The target is the DUF1905 domain-containing protein from Nocardioides.

Target sequence: MESAAAGGEPDGGGTWEFEAEPWPYETGSWVFVTLPEDVDEEVRLLSGPRRGFGSVRVEVSCGSSTWSTSVFPSADGFVLPLKAAVRRAELLEVGSPARFTLRLL

Starting nanobody, numbered sequentially along the chain: EVQLVESGGGLVQPGGSLRLSCTASGMIPRILLFGWYRQAPGNQRELAATIFLDIYSLYADSVKGRFTISRDKNTVYLQMNSLKPEDTAVYYCHLMTEPGDTDFADYWGQGTQVTVSS

Structure prediction before any mutation:
């Protein structure tokens, strides 16, 4: 059990696990997942004081891949782009849910 | 390599207008974000306005209704109306791309000074 009584204000980032379904922006173009509403709200809350508006830098894990990227605001919440190398390595396919771990950087 | 060329800054009175432009040239990978950040002396660089994937525009709350961002292929424009002294800053063109299988790349312009004073 760790106490906050150590006197400092810990400046920790948030970490979340979620399941999301990859979707294509356009045929043969960018592929994204949308952060679930609860994750989106917490990322928006925790990142606001650290950054201006717009994208948020994150570390993402999926299967055996870990990479740094950004999530970007959209009308439906933050979206996470999935680069081609990760999609190939983790067999991520449009329409097939996958599990992600996301940590604020 | 990507190069960003900015123009349009200058000195203007409160209530005036300026139009910034920025053209990206070179071998430009797929563009994700294209827009403008600004930095006043003593402050952190902050988003002013940017365009995501030709889908929508994002604005800082402080400029909404006064600034309009638009894009034509590899050129982004920032129309700045009803300028206030607090808009005084160096405005930096910003481009974010994904070059294939690599991580995102950020490119920044050299900055153009906008000064709003009587």
């Amino acid at each position: 059990m760790e106490s906050a009584a150590a006197g400092g204000e810990p400046d920790g980032g948030g970490t979340w696990e979620f399941e999301a379904e990859p979707w294509p922006y356009e045929t043969g173009s960018w592929v994204f997942v949308t952060l679930p509403e609860d994750v989106d709200e917490e990322v928006r809350l925790l990142s606001g004081p650290r950054r201006g508006f717009g994208s948020v830098r994150v570390e993402v894990s999926c299967g055996s891949s870990t990479w740094s990227t950004s999530v970007f605001p959209s009308a439906d919440g933050f979206v996470l782009p999935l680069k081609a190398a990760v999609r190939r390595a983790e067999l991520l396919e449009v329409g097939s849910p996958a599990r992600f771990t996301l940590r604020l950087l | 390599e990507v190069q960003l060329v900015e123009s349009g800054g200058g000195l203007v009175q409160p209530g005036g207008s300026l139009r910034l432009s920025c053209t990206a040239s070179g071998m430009i990978p797929r563009i994700l974000l294209f827009g403008w950040y600004r930095q006043a002396p003593g402050n952190q660089r902050e988003l002013a306005a940017t365009i995501f994937l030709d889908i929508y525009s994002l604005y800082a709350d402080s400029v909404k209704g006064r600034f309009t961002i638009s894009r034509d292929k590899n050129t982004v424009y920032l129309q700045m109306n009803s300028l206030k002294p607090e808009d005084t800053a160096v405005y930096y063109c910003h481009l974010m791309t994904e070059p294939g299988d690599t991580d995102f790349a950020d490119y920044w312009g050299q900055g153009t000074q906008v000064t709003v004073s009587s």

All structures and binding outcomes here are computed predictions, not measurements.

## Positions 58 and 105

How does the nanobody fare with Leu58→Lys in CDR2 and Ala105→Arg in CDR3? It ranks better and becomes the running best. Leu58 lies against target Pro73, whereas the longer Lys58 reaches target Phe53 and hydrogen-bonds to its backbone. Binder Phe52 and Tyr56 also meet Phe53, though Tyr56 loses its hydrogen bonds to the target backbone. Position 105 makes no lasting contact either way, so lysine is the likelier contributor, but neither swap is tested alone.

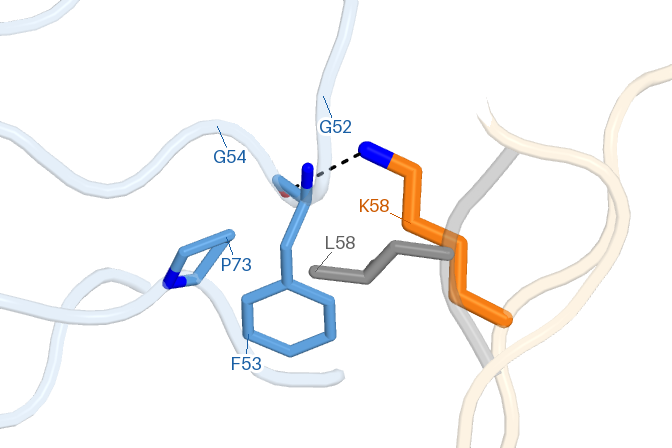
Leu58→Lys beside target Gly52, Phe53, Gly54 and Pro73, with the old side chain gray, the new one orange and target residues blue. Each close-up shows one of several predicted models, with close polar atoms joined by dashes; some don't hold up in repeat predictions, and the text doesn't count them.

## Position 53

What does Leu53→Phe do in CDR2? The candidate ranks worse, and leucine stays. Leu53 nestles among target Tyr25, Trp30 and Phe32, with its backbone hydrogen-bonded to Tyr25. With phenylalanine, the nanobody cannot be placed reliably on the target. A rigid ring may be too bulky for a space already lined with aromatics.

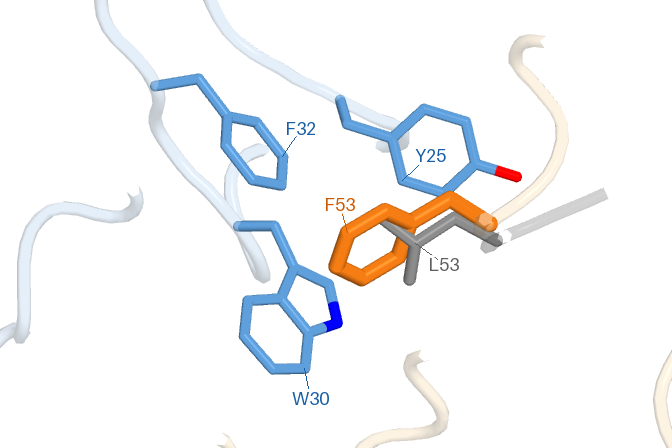
Leu53→Phe with target Tyr25, Trp30 and Phe32.

## Positions 55 and 100

What follows from Ile55→Gly in CDR2 together with Gly100→Pro in CDR3? Predicted binding is greatly reduced, and both swaps are dropped. Ile55 rests on target Tyr25, while Gly100 has no regular partner. The candidate has no dependable docked arrangement. Glycine removes a hydrophobic side chain and proline restricts the backbone, so either could be responsible.

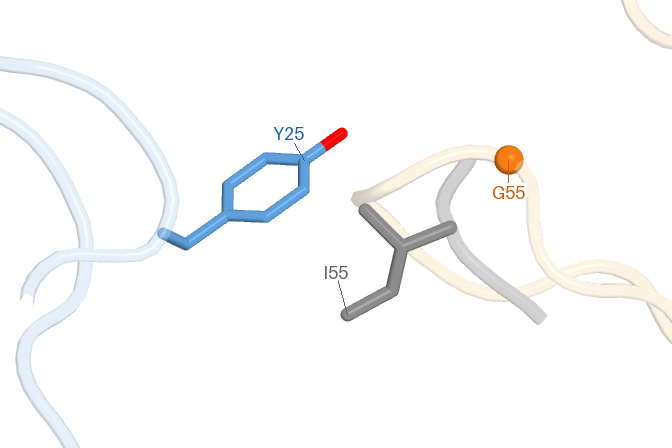
Ile55→Gly near target Tyr25, with the variant laid onto the earlier design's pose.

## Position 54

How does Asp54→Met in CDR2 compare with the running best? The modelled interaction gets stronger, and the swap is kept. Asp54 only grazes target Tyr25, but Met54 hydrogen-bonds to it through the backbone, a role Leu53 gives up. Binder Leu33 and Phe104 lose touch with target Phe72 and Pro81, respectively. Since the new bond does not use the side chain, the benefit may come from reshaping the loop or removing a charge beside an aromatic surface.

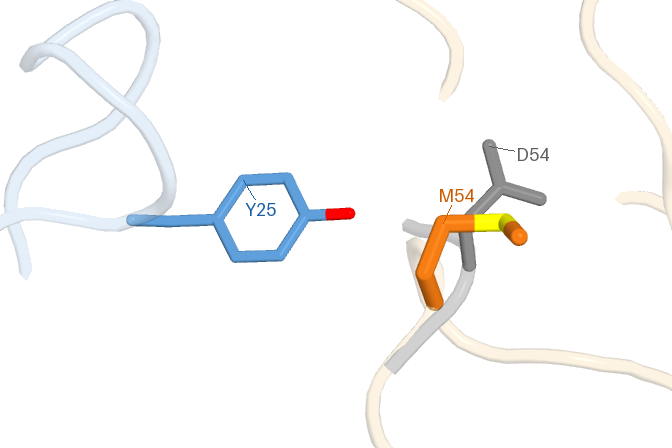
Asp54→Met beside target Tyr25.

## Positions 32 and 34

What happens when CDR1 takes Leu32→Ile and Phe34→Met? The pair is predicted to be advantageous and joins the running best. Ile32 keeps leucine's contacts with target Trp30 and Phe72 and adds target Phe32, suggesting that its branched shape suits these rings. Position 34 stays off the target. Elsewhere, binder Asp103 forms a salt bridge with target Arg57 and Phe104 regains Pro81, while some packing on target Gly52 and Phe53 disappears. The credit cannot be divided between the swaps.

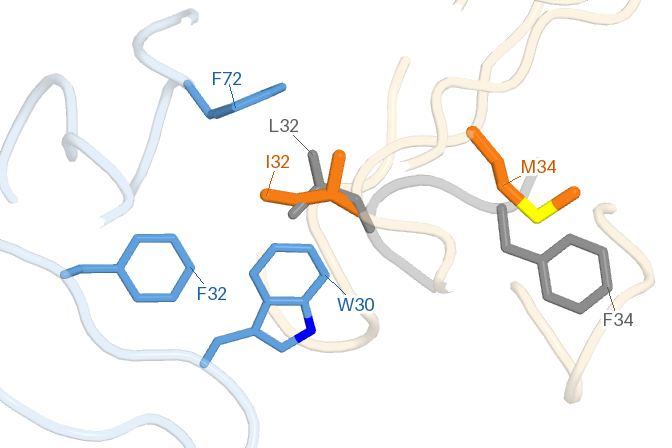
Leu32→Ile and Phe34→Met with target Trp30, Phe32 and Phe72.

## Position 96

What is the effect of Met96→Asn in CDR3? Predicted binding is reduced, so methionine remains. Met96 presses against target Phe72, which Asn96 hardly reaches. A short, polar amide is probably a poor substitute for a long, flexible, nonpolar chain on this ring.

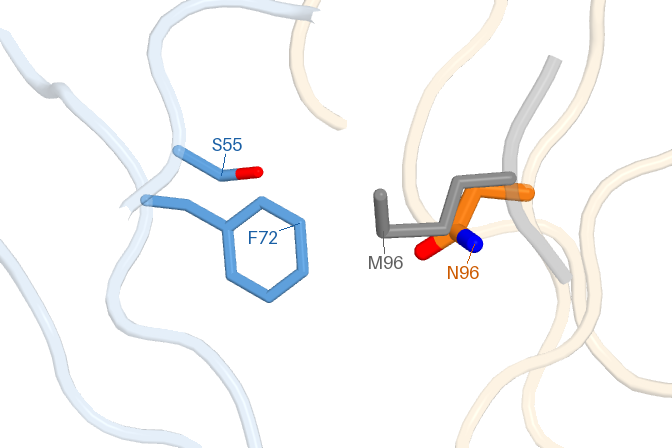
Met96→Asn near target Ser55 and Phe72.

## Positions 33 and 102

Where does a candidate with Leu33→Ala in CDR1 and Thr102→Gly in CDR3 rank? It ranks worse and is set aside. In the running best, Leu33 lies on target Phe72, but Ala33 touches target Phe53 instead. Thr102 has no steady partner, and Gly102 just brushes target Ser68, Thr69 and Lys83. Lost hydrophobic cover on Phe72 is a plausible cause, although this pair alone cannot establish it.

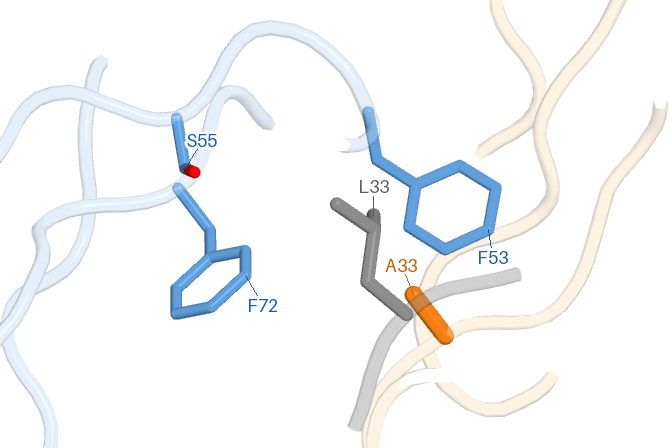
Leu33→Ala with target Phe53, Ser55 and Phe72.

## Positions 53 and 103

What comes of pairing Leu53→Phe with Asp103→Leu in CDR3? The combination is predicted to be very damaging, and neither swap is kept. Leu53 sits against target Tyr25, Trp30 and Phe32, and Asp103 pairs with target Arg57. Once both change, no trustworthy pose emerges. Phenylalanine at 53 already ranks worse alone in an earlier background. Removing the charge at 103 may add to the harm, but its share is unknown.

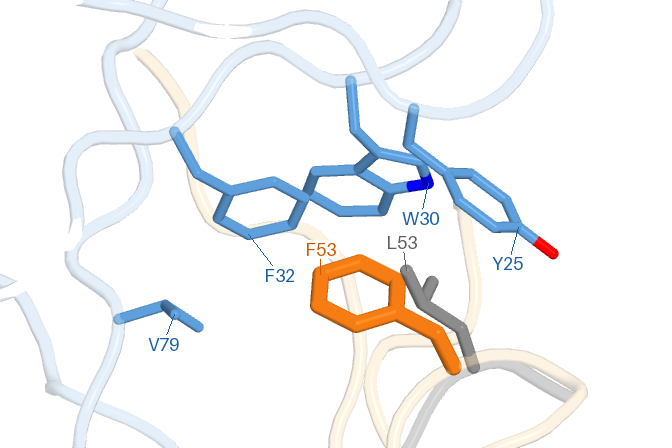
Leu53→Phe among target Tyr25, Trp30, Phe32 and Val79, with the variant laid onto the earlier design's pose.

## Positions 56 and 58

How does CDR2 respond to Tyr56→Asp and Lys58→Glu? The modelled interaction gets weaker, and the running best stands. Tyr56 spreads over target Pro73, Ser74 and Ala75, whereas Asp56 hydrogen-bonds to Ser74 and the backbone of Ala75. Glu58 keeps the contact with target Phe53 but loses the one Lys58 makes here with Pro73. Binder Arg30 also gains a hydrogen bond to target Ser29. The new bonds apparently do not repay the lost packing or the cost of taking acidic groups out of water.

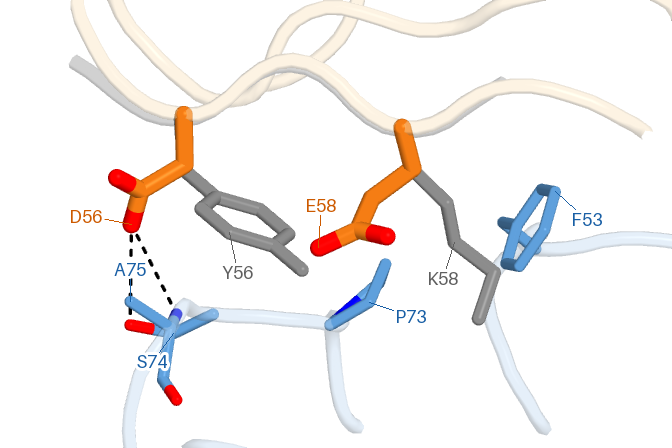
Tyr56→Asp and Lys58→Glu with target Phe53, Pro73, Ser74 and Ala75.

## Positions 32 and 103

What do Ile32→Thr and Asp103→Asn do together? This candidate ranks worse and is not carried forward. Thr32 still meets target Trp30 and Phe72 but loses target Phe32. Neutral Asn103 cannot form the salt bridge and only skims target Arg57 and Ser68, while binder Phe104 shifts from Trp30 to Thr69. Either the smaller, more polar residue at 32 or the missing charge could explain the drop.

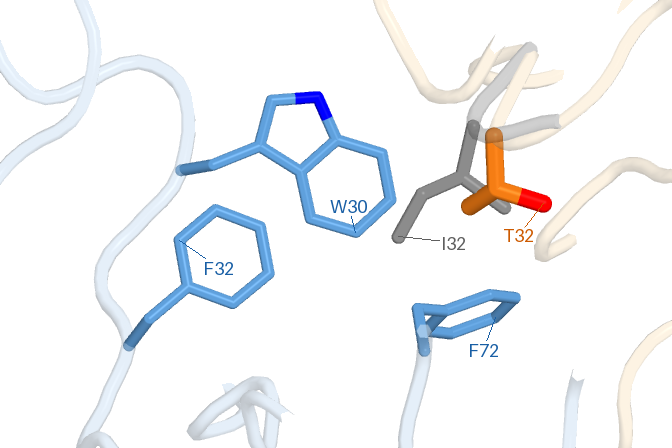
Ile32→Thr with target Trp30, Phe32 and Phe72.

## Position 32

What about Ile32→Asn by itself? It ranks far worse, so isoleucine is retained. Ile32 fits against target Trp30, Phe32 and Phe72, and with asparagine the predicted pose becomes unreliable. These rings offer an amide few good hydrogen-bond partners. Taken with the leucine, isoleucine and threonine candidates, this suggests that the position needs a nonpolar side chain.

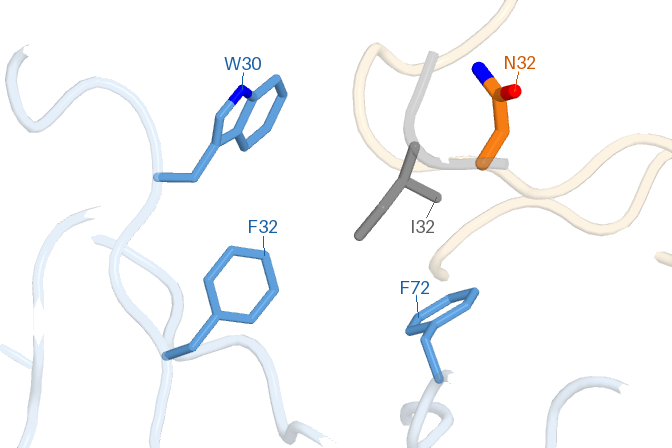
Ile32→Asn with target Trp30, Phe32 and Phe72.

## Positions 30 and 31

How do Arg30→Tyr and Ile31→Leu in CDR1 affect the design? They reduce predicted binding and are discarded. Tyr30 lies on target Trp30 as Arg30 does, but lacks its hydrogen bond to the backbone of target Ser29. Leu31 loses isoleucine's faint touch on Trp30. Binder Ile32 slips off target Phe32, while new packing appears around target Gly52 and Phe53. Arginine may suit this spot because it can both stack on a ring and donate hydrogen bonds, though its role is not isolated.

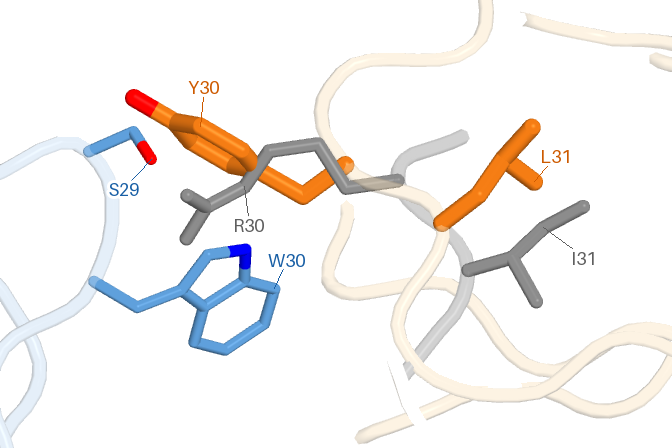
Arg30→Tyr and Ile31→Leu near target Ser29 and Trp30.

## Position 33

What does Leu33→Phe bring? The modelled interaction gets much weaker, and leucine is kept. Phe33 preserves the contact with target Phe72 and adds target Phe53, while binder Ile32 loses target Phe32. These contacts do not explain so large a drop. The bigger ring may crowd the interface and push its neighbors out of place.

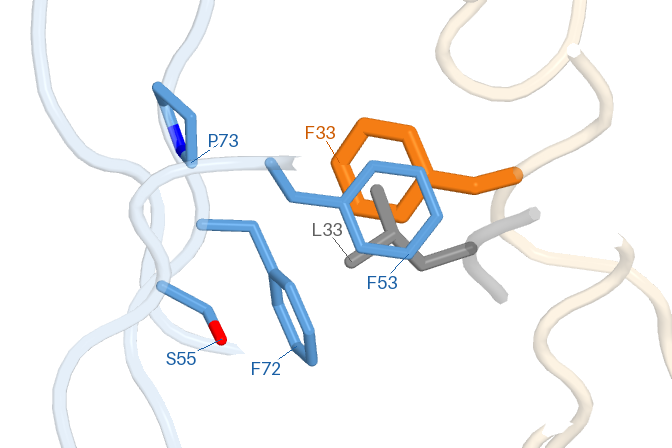
Leu33→Phe with target Phe53, Ser55, Phe72 and Pro73.

## Positions 29 and 102

What results from Pro29→Asp in CDR1 with Thr102→Gly? Predicted binding is improved, and both enter the running best. Position 29 has no lasting contact before or after, and Gly102 only brushes target Ser68 and Thr69. Binder Leu33 and Thr50 gain target Phe53, and framework Tyr37 gains Gly52. Meanwhile Ile32 leaves target Phe32, Phe104 leaves Trp30, and the Asp103 salt bridge disappears. Both swaps allow more backbone freedom, which may let the nanobody settle differently, but no direct contact accounts for the gain.

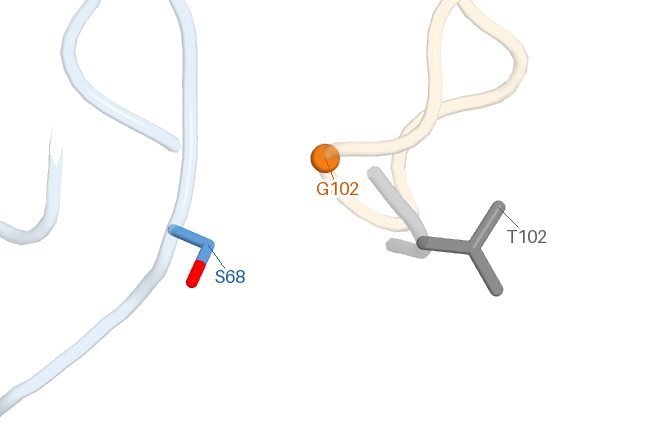
Thr102→Gly near target Ser68.

## Position 33 again

With Gly102 in place, what does Leu33→Ala do alone? It is predicted to be highly damaging and is not adopted. Leu33 now spans target Phe53 and Phe72, while alanine reaches only Phe53. Binder His94 and Met96 pick up Phe53 as Phe52 and Tyr56 lose it, and the Met54 hydrogen bond to target Tyr25 breaks. Since phenylalanine also ranks far worse here, the site seems to need a side chain of about leucine's size and shape.

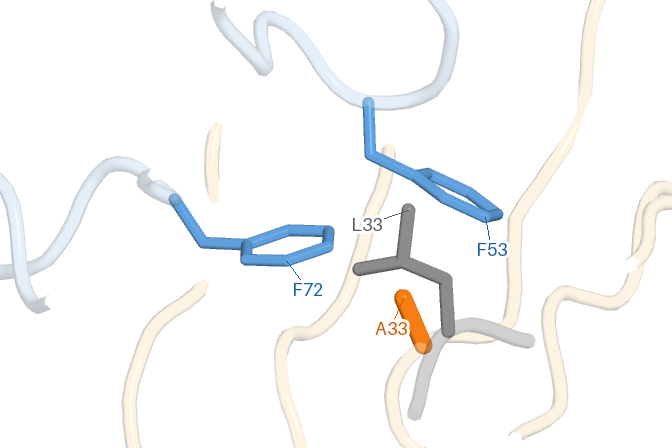
Leu33→Ala with target Phe53 and Phe72.

## Positions 33 and 96

How does Leu33→Ala fare alongside Met96→Asn? The candidate ranks far worse, leaving the running best as it is. Leu33 and Met96 both cover target Phe72, whereas their replacements touch only target Phe53. Binder Phe52 also loses target Phe32 and Val79. Each swap is unfavorable alone, and together they appear to strip nonpolar cover from the same ring.

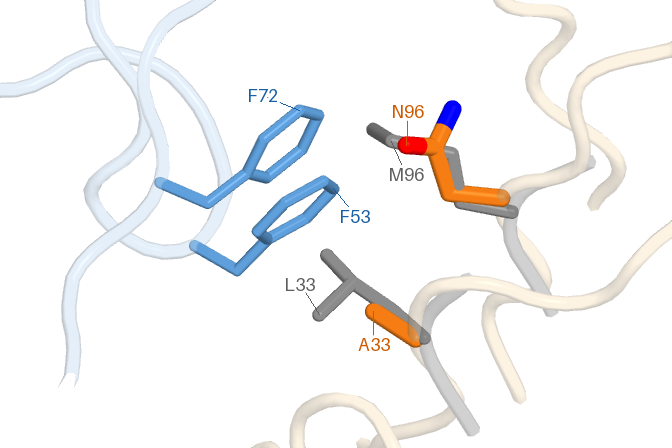
Leu33→Ala and Met96→Asn with target Phe53 and Phe72.

## What the target wants

The best design overall carries Pro29→Asp, Leu32→Ile, Phe34→Met, Asp54→Met, Leu58→Lys, Thr102→Gly and Ala105→Arg. It ranks far better than the start, and its predicted interface is moderately confident.

Final sequence: EVQLVESGGGLVQPGGSLRLSCTASGMIDRIILMGWYRQAPGNQRELAATIFLMIYSKYADSVKGRFTISRDKNTVYLQMNSLKPEDTAVYYCHLMTEPGDGDFRDYWGQGTQVTVSS

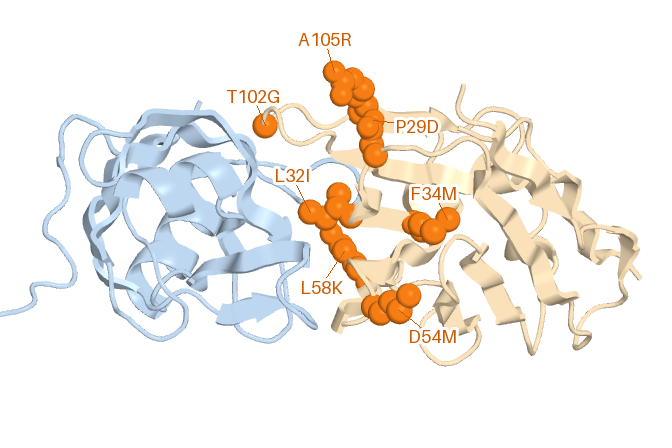
The whole final complex, with the target pale blue, the binder pale orange and side chains that differ from the start as orange spheres.

The predictions favor well-fitted nonpolar side chains over the target's aromatic strand residues Tyr25, Trp30, Phe32 and Phe72. On the binder, the clearest preferences are a branched hydrophobic residue at 32, leucine at 33 and 53, and methionine at 96. Met54 is favored over aspartate beside target Tyr25. Binder Phe52 and Phe104 also cover target Phe72, although neither is varied.

Evidence from paired swaps is less certain. It favors binder Arg30 by target Ser29 and Trp30, Ile55 on Tyr25, Tyr56 along Pro73 to Ala75, and Lys58 donating hydrogen bonds to the backbone of Gly52 and Phe53. The salt bridge to target Arg57 appears dispensable.

The predictions argue against asparagine at binder positions 32 and 96, phenylalanine at 33 and 53, alanine at 33, and acidic residues at 56 and 58 together. On this surface, matching size and shape appears to matter more than adding bulk or hydrogen bonds.